Designing an antibody against peptidase M15

The target is peptidase M15, a bacterial enzyme, or possibly one domain of it. The site is mostly helical, with a hydrophobic patch bordered by acidic and basic side chains. All structures and effects on binding described here are computed, not measured in a laboratory.

Target sequence: MQLEHFSLDEFKCKHCGKVLMKEEFLSMLDKARDLADVPFVITSGYRCEKHNRNVGGTPNSSHIKGYAADIATRNSADRFKIVFGLIMAGFRRIGIGEDFVHVDNDPEKPSGVVWTYYKKKK

Starting antibody Fv: VH: EVHLVESGGGLVQPGRSLRLSCAASGFTFSSSYMHWVRQAPGKGLEWVSDISSRGSYTGYADSVKGRFTVSRDNAKNSLYLQMNSLRGEDTAIYYCAKFGFKDTPDGPTPEFVWGQGTTVTVSS VL: DIQMTQSPILLSASVGDRVTITCRASQSIEFLLNWYQQRTNGSPRLLIYAASFLSSGVPSRFSGSGSGTDFTLTINSLQPDDEADYYCQQINYQIGWTFGAGTRLEIK

Modelled complex:
Amino acid sequence: MQLEHFSLDEFKCKHCGKVLMKEEFLSMLDKARDLADVPFVITSGYRCEKHNRNVGGTPNSSHIKGYAADIATRNSADRFKIVFGLIMAGFRRIGIGEDFVHVDNDPEKPSGVVWTYYKKKK
Amino acid sequence: EVHLVESGGGLVQPGRSLRLSCAASGFTFSSSYMHWVRQAPGKGLEWVSDISSRGSYTGYADSVKGRFTVSRDNAKNSLYLQMNSLRGEDTAIYYCAKFGFKDTPDGPTPEFVWGQGTTVTVSS
Amino acid sequence: DIQMTQSPILLSASVGDRVTITCRASQSIEFLLNWYQQRTNGSPRLLIYAASFLSSGVPSRFSGSGSGTDFTLTINSLQPDDEADYYCQQINYQIGWTFGAGTRLEIK
């Protein structure tokens, strides 16, 4: 598989070094990058079960299944372009962090959701 | 500023071929998804083809599939449409287009930038 | 395949009128709809993106609304320069970009 904007190494698990990414996810992400017209810096891709536990991920994380990536965001303008490009490309599961955007196309999870990783007020 | 200039249109007989070009400037062409859209006389807009930034992904409308080939030369900032086996219904103004964002003081705004178009007439 | 149905096909109105043009998608496209204006001998111009947001430089007498399958472009206080063809476009890349057949607006 050959991607236009990514090397597979960008998605490797930081613990085990494997890259068990779904091709359909990577192809869709490659298109989303073109539509967003800004670089996508991948901070997390595939996670093995051990790495996923180490970073506080849930047992059913889409990162374990190879359906997910986290994209660094530098500022609000880049976040908008990234999110708009992801939605135009067909992604319907998006998580908003302070300095990153999570995206997945996990078919086993609810579609049409945008959530935040921010702490809730008490 | 994004600038797109189409060329290569003209009068051709049915069954013949024509190659359209689009010269791009004002943006990083090699990082951008590009589109061809056409408009027949007195008719609406019809998406024709698109191509990813390095050419790995191409798409075609059913009406042109198998006859038209989209390509690009990123070193020349140029987009192409090779049109073979031309038919009367291919008569149209052909536009190249780019989706992107215009930065404004209130944040980025999506924009779809069109060239002026080049006219293709397929007639006996 | 998605169909984008515009109505009316032809609209005739006077300066100062309020006009509406509708676009219906054969399946939900959420908010992923653009509106374009094309004057005679001109290239298309983006008016509205994402159903309701004005593109840069577009007069505020234009507005867009709707979501899902039903969308509306409204022009308040019609001006002579508004005589044009108007197109909707769905922009969900997975479905493939599709235009409506267009609405011709004529000024009396």
């Amino acid at each position: 598989m050959q991607l236009e904007h990514f090397s597979l190494d960008e998605f490797k698990c930081k613990h085990c070094g494997k890259v068990l990414m779904k091709e359909e996810f990577l192809s869709m992400l490659d298109k989303a990058r073109d539509l967003a017209d800004v670089p996508f810096v991948i901070t997390s891709g595939y996670r093995c079960e051990k790495h996923n536990r180490n970073v506080g991920g849930t047992p059913n994380s889409s990162h374990i299944k190879g359906y997910a990536a986290d994209i660094a965001t530098r500022n609000s303008a880049d976040r908008f372009k990234i999110v708009f490009g992801l939605i135009m490309a067909g992604f319907r599961r998006i998580g908003i962090g302070e300095d990153f955007v999570h995206v997945d196309n996990d078919p086993e999870k609810p579609s049409g959701v945008v959530w935040t990783y921010y702490k809730k007020k008490k | 500023e994004v600038h797109l200039v189409e060329s290569g249109g003209g009068l051709v007989q049915p069954g013949r071929s024509l190659r359209l070009s689009c010269a791009a400037s004002g943006f990083t062409f090699s990082s951008s998804y590009m589109h061809w859209v056409r408009q027949a006389p007195g008719k609406g807009l019809e998406w024709v083809s698109d191509i990813s930034s390095r050419g790995s992904y191409t798409g075609y409308a059913d009406s042109v599939k198998g006859r038209f080939t989209v390509s690009r030369d990123n070193a020349k900032n140029s987009l192409y449409l090779q049109m073979n086996s031309l038919r009367g219904e291919d008569t149209a103004i052909y536009y190249c287009a780019k989706f992107g964002f215009k930065d404004t003081p209130d944040g980025p705004t999506p924009e779809f930038v069109w060239g002026q178009g080049t006219t293709v007439t397929v007639s006996s | 395949d998605i169909q984008m149905t515009q109505s009316p096909i032809l609209l005739s109105a006077s300066v100062g009128d309020r006009v509406t043009i509708t676009c219906r998608a054969s399946q939900s496209i959420e908010f992923l709809l653009n509106w374009y204006q094309q004057r005679t001998n001109g290239s298309p111009r983006l008016l509205i993106y994402a159903a309701s947001f004005l593109s840069s430089g577009v007069p505020s007498r234009f507005s867009g609304s709707g979501s899902g399958t039903d969308f509306t472009l409204t022009i308040n206080s019609l001006q002579p320069d508004d005589e044009a063809d108007y197109y909707c476009q769905q922009i969900n890349y997975q479905i493939g970009w599709t235009f409506g057949a267009g609405t011709r607006l004529e000024i009396k």

Numbering runs sequentially along each chain. Antibody residues are marked heavy or light, and all others belong to the target. Each step alters the parent sequence, the best design so far.

1. What happens to affinity when heavy S56W + heavy Y57Q is introduced? Predicted affinity holds steady, and the parent sequence stays. Heavy Y57 lies against target E4, D30 and K31 and hydrogen bonds to D30, whereas glutamine only grazes that surface. The tryptophan gives up serine's side-chain hydrogen bond to E4 but reaches Q2 and L3, which may offset the losses.

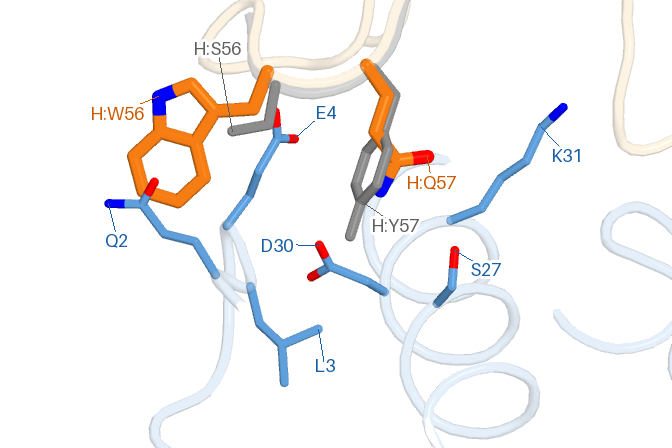
Heavy S56W + heavy Y57Q near target Q2, L3, E4, D30 and K31, with old side chains gray, new ones orange and target residues blue. Throughout, dashed lines are the polar contacts of just the one model drawn; only those that persist from model to model count as bonds in the text.

2. Should heavy S56R + light I91N be avoided? Yes, predicted binding drops. In the parent sequence, heavy S56 hydrogen bonds to target E4 and light I91 rests on M88. Polar asparagine may suit that methionine poorly, but the variant cannot be placed reliably enough to tell.

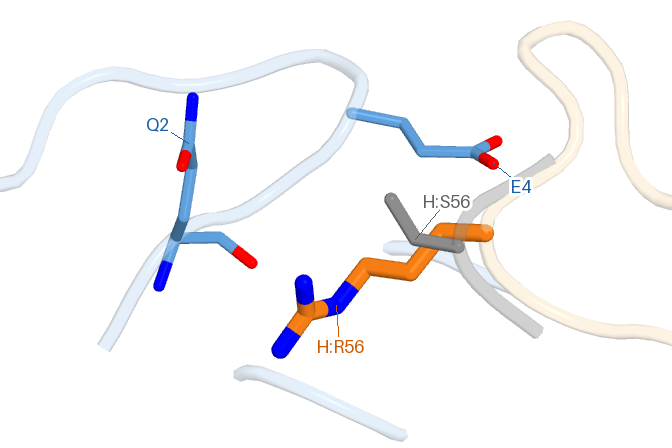
Heavy S56R beside target Q2 and E4.

3. Is heavy Y33K + heavy Y57K + heavy F101S worth making? Probably not; binding is predicted to fall sharply. Three aromatic rings disappear, including heavy Y33 against target D34 and heavy F101 among A36, F80, K81 and F84. Lost packing is a plausible cause, though the new contacts are uncertain.

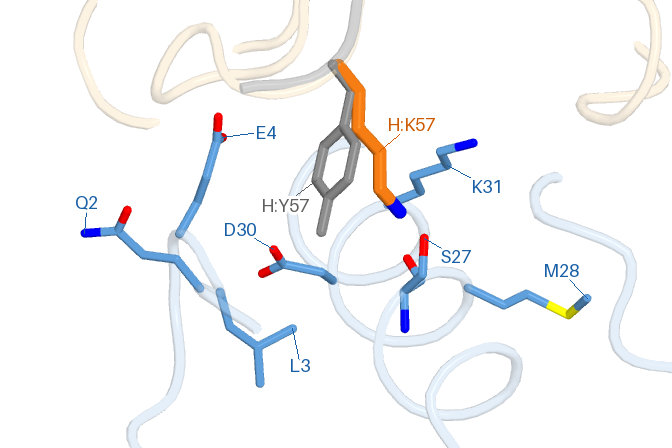
Heavy Y57K, overlaid on the parent's pose, near target E4, S27, D30 and K31.

4. Does heavy S32R + light L32G make a better, worse or equivalent binder? A much worse one, by prediction. Heavy S32 only brushes target D37, while light L32 sits against I87. Arginine may crowd the interface and glycine removes a hydrophobic side chain, but no dependable structure separates these possibilities.

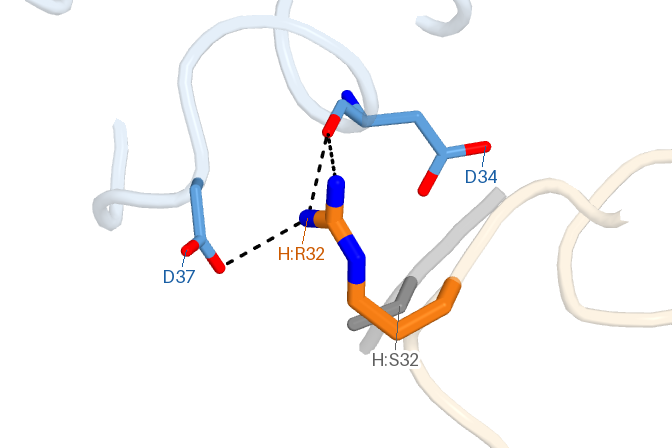
Heavy S32R near target D34 and D37.

5. How does affinity respond to light E30D? Predicted affinity rises, making this the parent sequence. The shorter acid keeps the CDR-L1 salt bridge to target R92. Elsewhere, heavy F99 gains contact with L35, and light L32 and light Y93 with M88, while heavy K98 loses its salt bridge to D37 and heavy S53 loses hydrogen bonds to E4 and H5. The antibody may be settling closer to the hydrophobic patch.

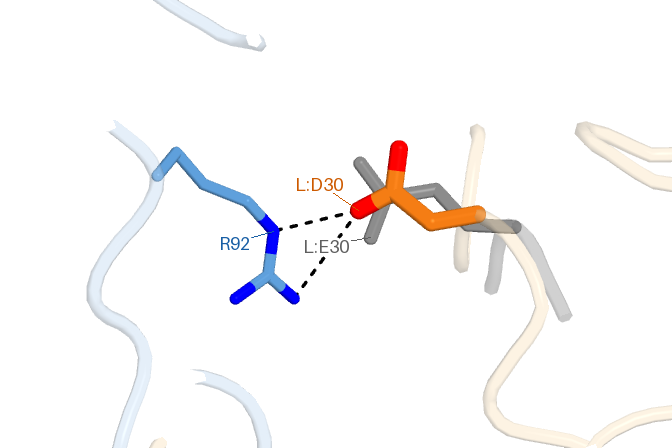
Light E30D beside target R92.

6. Is heavy S31N + light I91T + light N92D one to avoid? Not necessarily; it is modelled as neutral and is not kept. Light D92 adds a salt bridge to target R92, while the other two positions remain in marginal contact. Heavy S53 regains its bond to H5 and light Q94 leaves G90, with no net benefit.

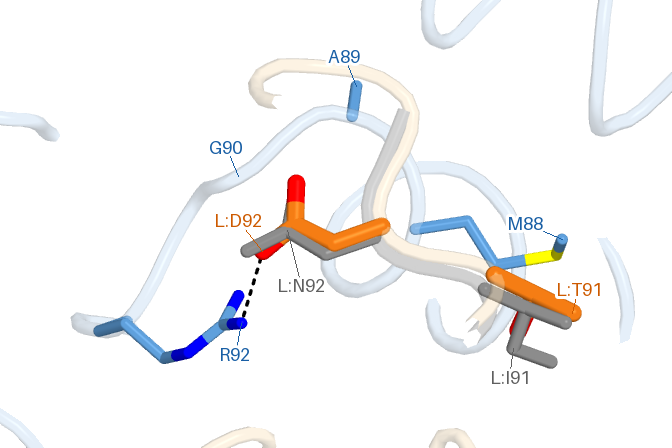
Light I91T + light N92D near target M88, A89, G90 and R92.

7. Would heavy S53A + heavy F101P + light L32P be worthwhile? Probably not; a large loss of binding is expected. Alanine removes a hydroxyl that bonds to target D34, and the prolines replace side chains touching F80, F84, I87 and M88. Proline could also distort both loops, although the variant's placement is unresolved.

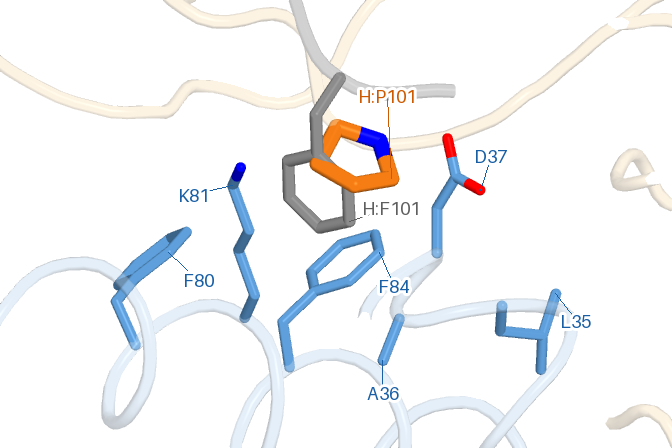
Heavy F101P near target A36, F80, K81 and F84.

8. Is the binder better, worse or equivalent with heavy S52D + heavy F99Y? Far worse in the prediction, with no trustworthy bound structure. Heavy S52 hydrogen bonds to target E4, which aspartate might repel. Heavy F99 nestles among L35, F84 and M88, where an added hydroxyl could be costly to bury.

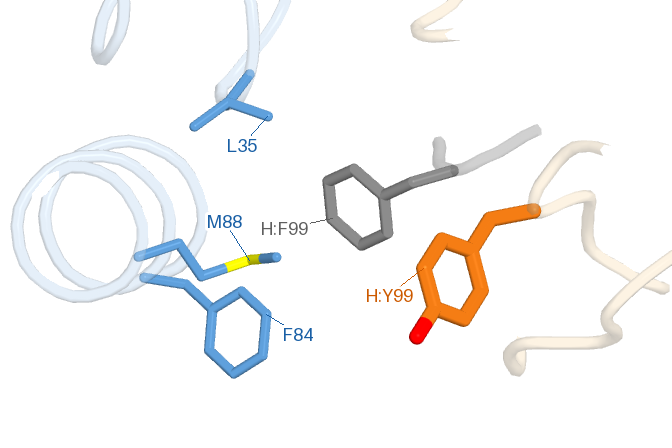
Heavy F99Y, overlaid on the parent's pose, near target L35, F84 and M88.

9. What does heavy T58I + heavy F112I + light I91Y do to affinity? Computed affinity rises, and all three substitutions carry forward. Light I91 scarcely reaches target M88, but tyrosine meets both M88 and F84, and light A50 also picks up F84. Heavy 112 gives up its M88 contact, while heavy 58 has no lasting contact either way. The new ring is a plausible contributor, though it is not tested alone.

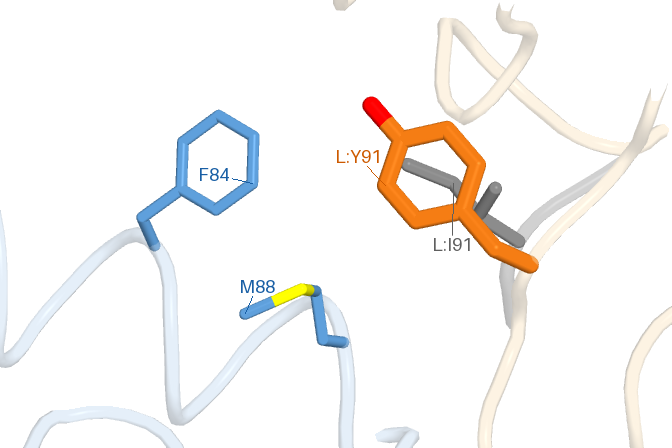
Light I91Y beside target F84 and M88.

10. Should heavy D103I + light F31W be avoided? Yes, modelled binding drops steeply. Isoleucine cannot keep heavy D103's salt bridge to target K81, and tryptophan enlarges the ring resting on I87. Without a reliable pose, either could be responsible.

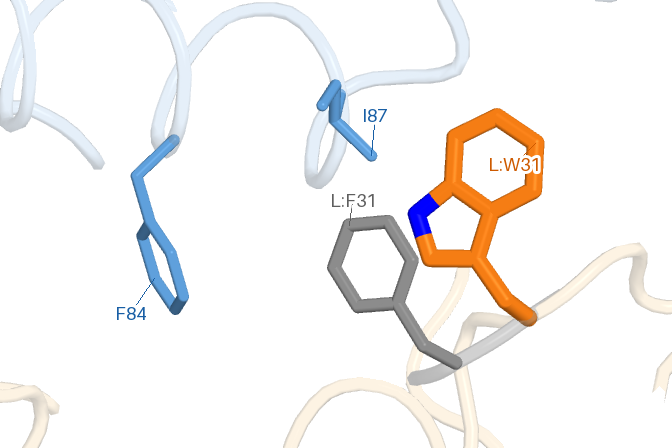
Light F31W near target F84 and I87.

11. Is heavy S56R worth making alone? Not for binding; no change is expected, so the parent sequence stands. Arginine trades the side-chain hydrogen bond to target E4 for one to the backbone of Q2, while its own backbone still holds E4. This tolerance points toward light I91N as the trouble in step 2, albeit in a different parent.

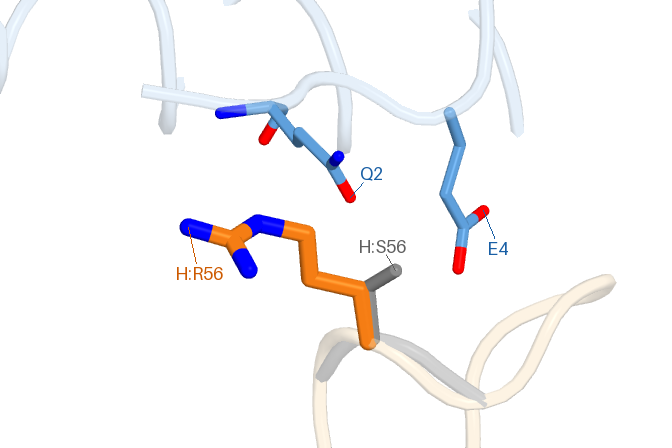
Heavy S56R with target Q2 and E4.

12. Does heavy S56E + light F31W leave the binder better, worse or equivalent? Much worse, as computed. Glutamate loses serine's side-chain bond and puts a negative charge beside target E4. Light W31 still touches I87, but light A50 and light Y91 lose F84, and heavy D103 loses K81. Light F31W features in both this loss and step 10, making it a suspect without isolating it.

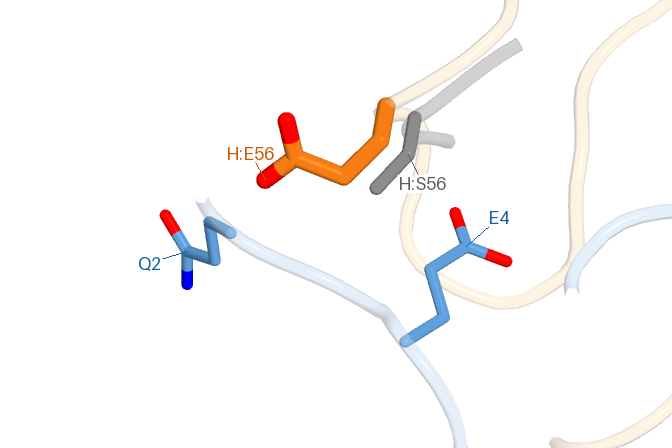
Heavy S56E beside target Q2 and E4.

13. What happens to affinity with heavy Y57Q alone? Predicted affinity falls sharply. Tyrosine spans target E4, S27, D30 and K31 and hydrogen bonds to D30; glutamine keeps only K31. The neutral result in step 1 may therefore reflect compensation by heavy W56, or the different parent sequence.

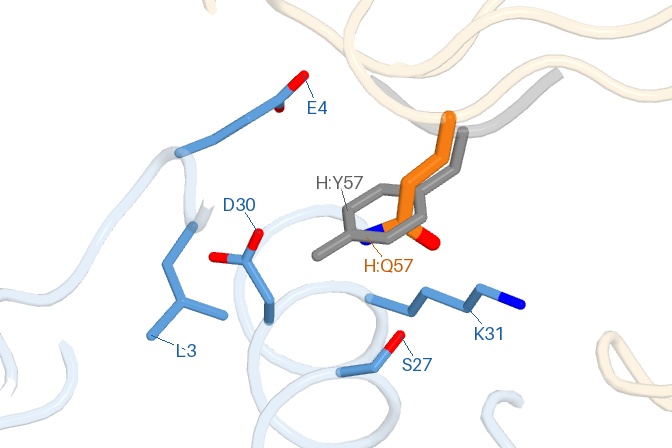
Heavy Y57Q near target E4, S27, D30 and K31.

14. Is heavy F101W one to avoid? Yes, binding is expected to drop. Tryptophan retains target F80, K81 and F84 and adds hydrogen bonds to the backbone of L35 and A36. However, heavy P110 loses F80, and light A50 and light Y91 lose F84, suggesting that the larger ring displaces its neighbours.

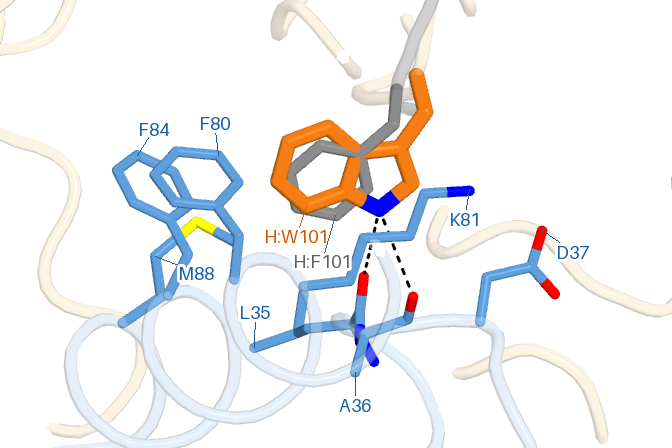
Heavy F101W among target L35, A36, F80, K81 and F84.

15. Is heavy P105S + heavy D106E worth it? Probably, yes. A gain in binding is predicted, and both join the parent sequence. Neither CDR-H3 position touches the target consistently before or after, so contacts do not explain the gain. Replacing proline might change the loop's flexibility.

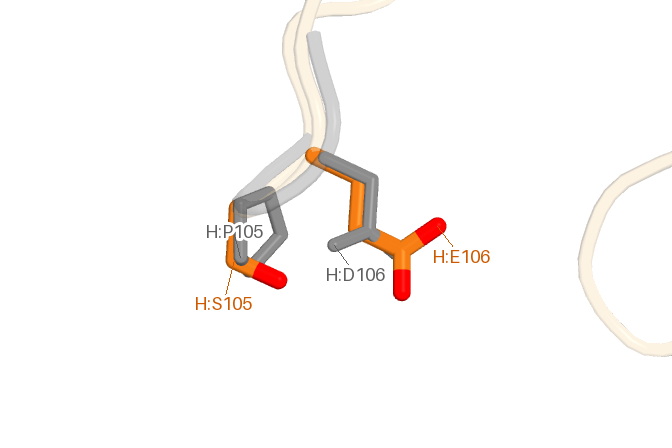
Heavy P105S + heavy D106E, with no target residue close enough to draw.

16. Is heavy S56R + light S55A + light N92D better, worse or equivalent? Equivalent by prediction, so it is not adopted. Heavy R56 again swaps a bond to target E4 for one to Q2, light D92 turns a glancing contact with R92 into a salt bridge, and light 55 has no stable contact. As in step 6, a variant with an extra charge pair comes out level.

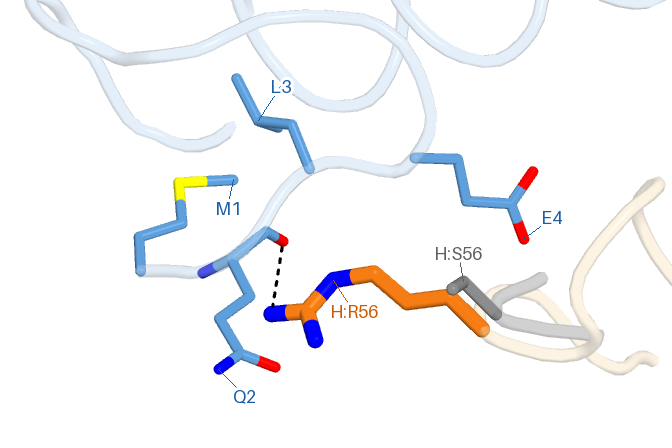
Heavy S56R near target M1, Q2, L3 and E4.

The best design comes from step 15 and is predicted to bind far better than the start. It carries heavy T58I + P105S + D106E + F112I and light E30D + I91Y.

Final sequence: VH: EVHLVESGGGLVQPGRSLRLSCAASGFTFSSSYMHWVRQAPGKGLEWVSDISSRGSYIGYADSVKGRFTVSRDNAKNSLYLQMNSLRGEDTAIYYCAKFGFKDTSEGPTPEIVWGQGTTVTVSS VL: DIQMTQSPILLSASVGDRVTITCRASQSIDFLLNWYQQRTNGSPRLLIYAASFLSSGVPSRFSGSGSGTDFTLTINSLQPDDEADYYCQQYNYQIGWTFGAGTRLEIK

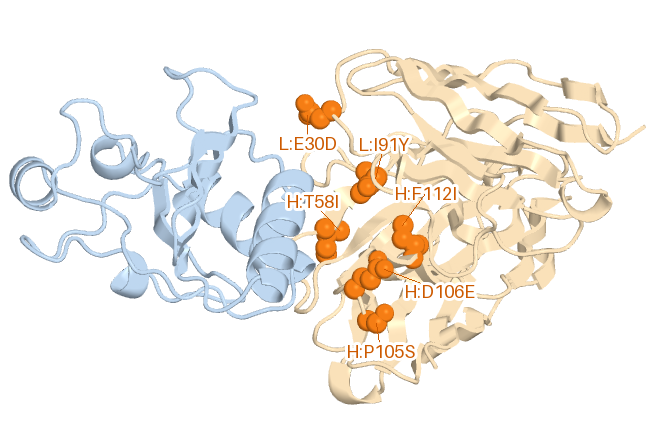
The final complex, with the target pale blue, the antibody pale orange and side chains that differ from the start as orange spheres.

The predictions favor covering target L35, F80, F84, I87 and M88 with well-fitted aromatic and hydrophobic side chains: heavy F99, F101, P108 and P110, and light F31, L32, Y91 and Y93. Around target E4 and D34, they favor the hydroxyl and backbone hydrogen bonds of heavy 52 to 56, although heavy 56 tolerates arginine. Single substitutions give the clearest preferences: tyrosine over glutamine at heavy 57, phenylalanine over tryptophan at heavy 101, and aspartate over glutamate at light 30, facing target R92.

With less certainty, because the substitutions come in groups, the predictions argue against acids beside target E4, tryptophan at light 31, asparagine at light 91, and glycine, serine or proline in place of the hydrophobic side chains at heavy 101 and light 32.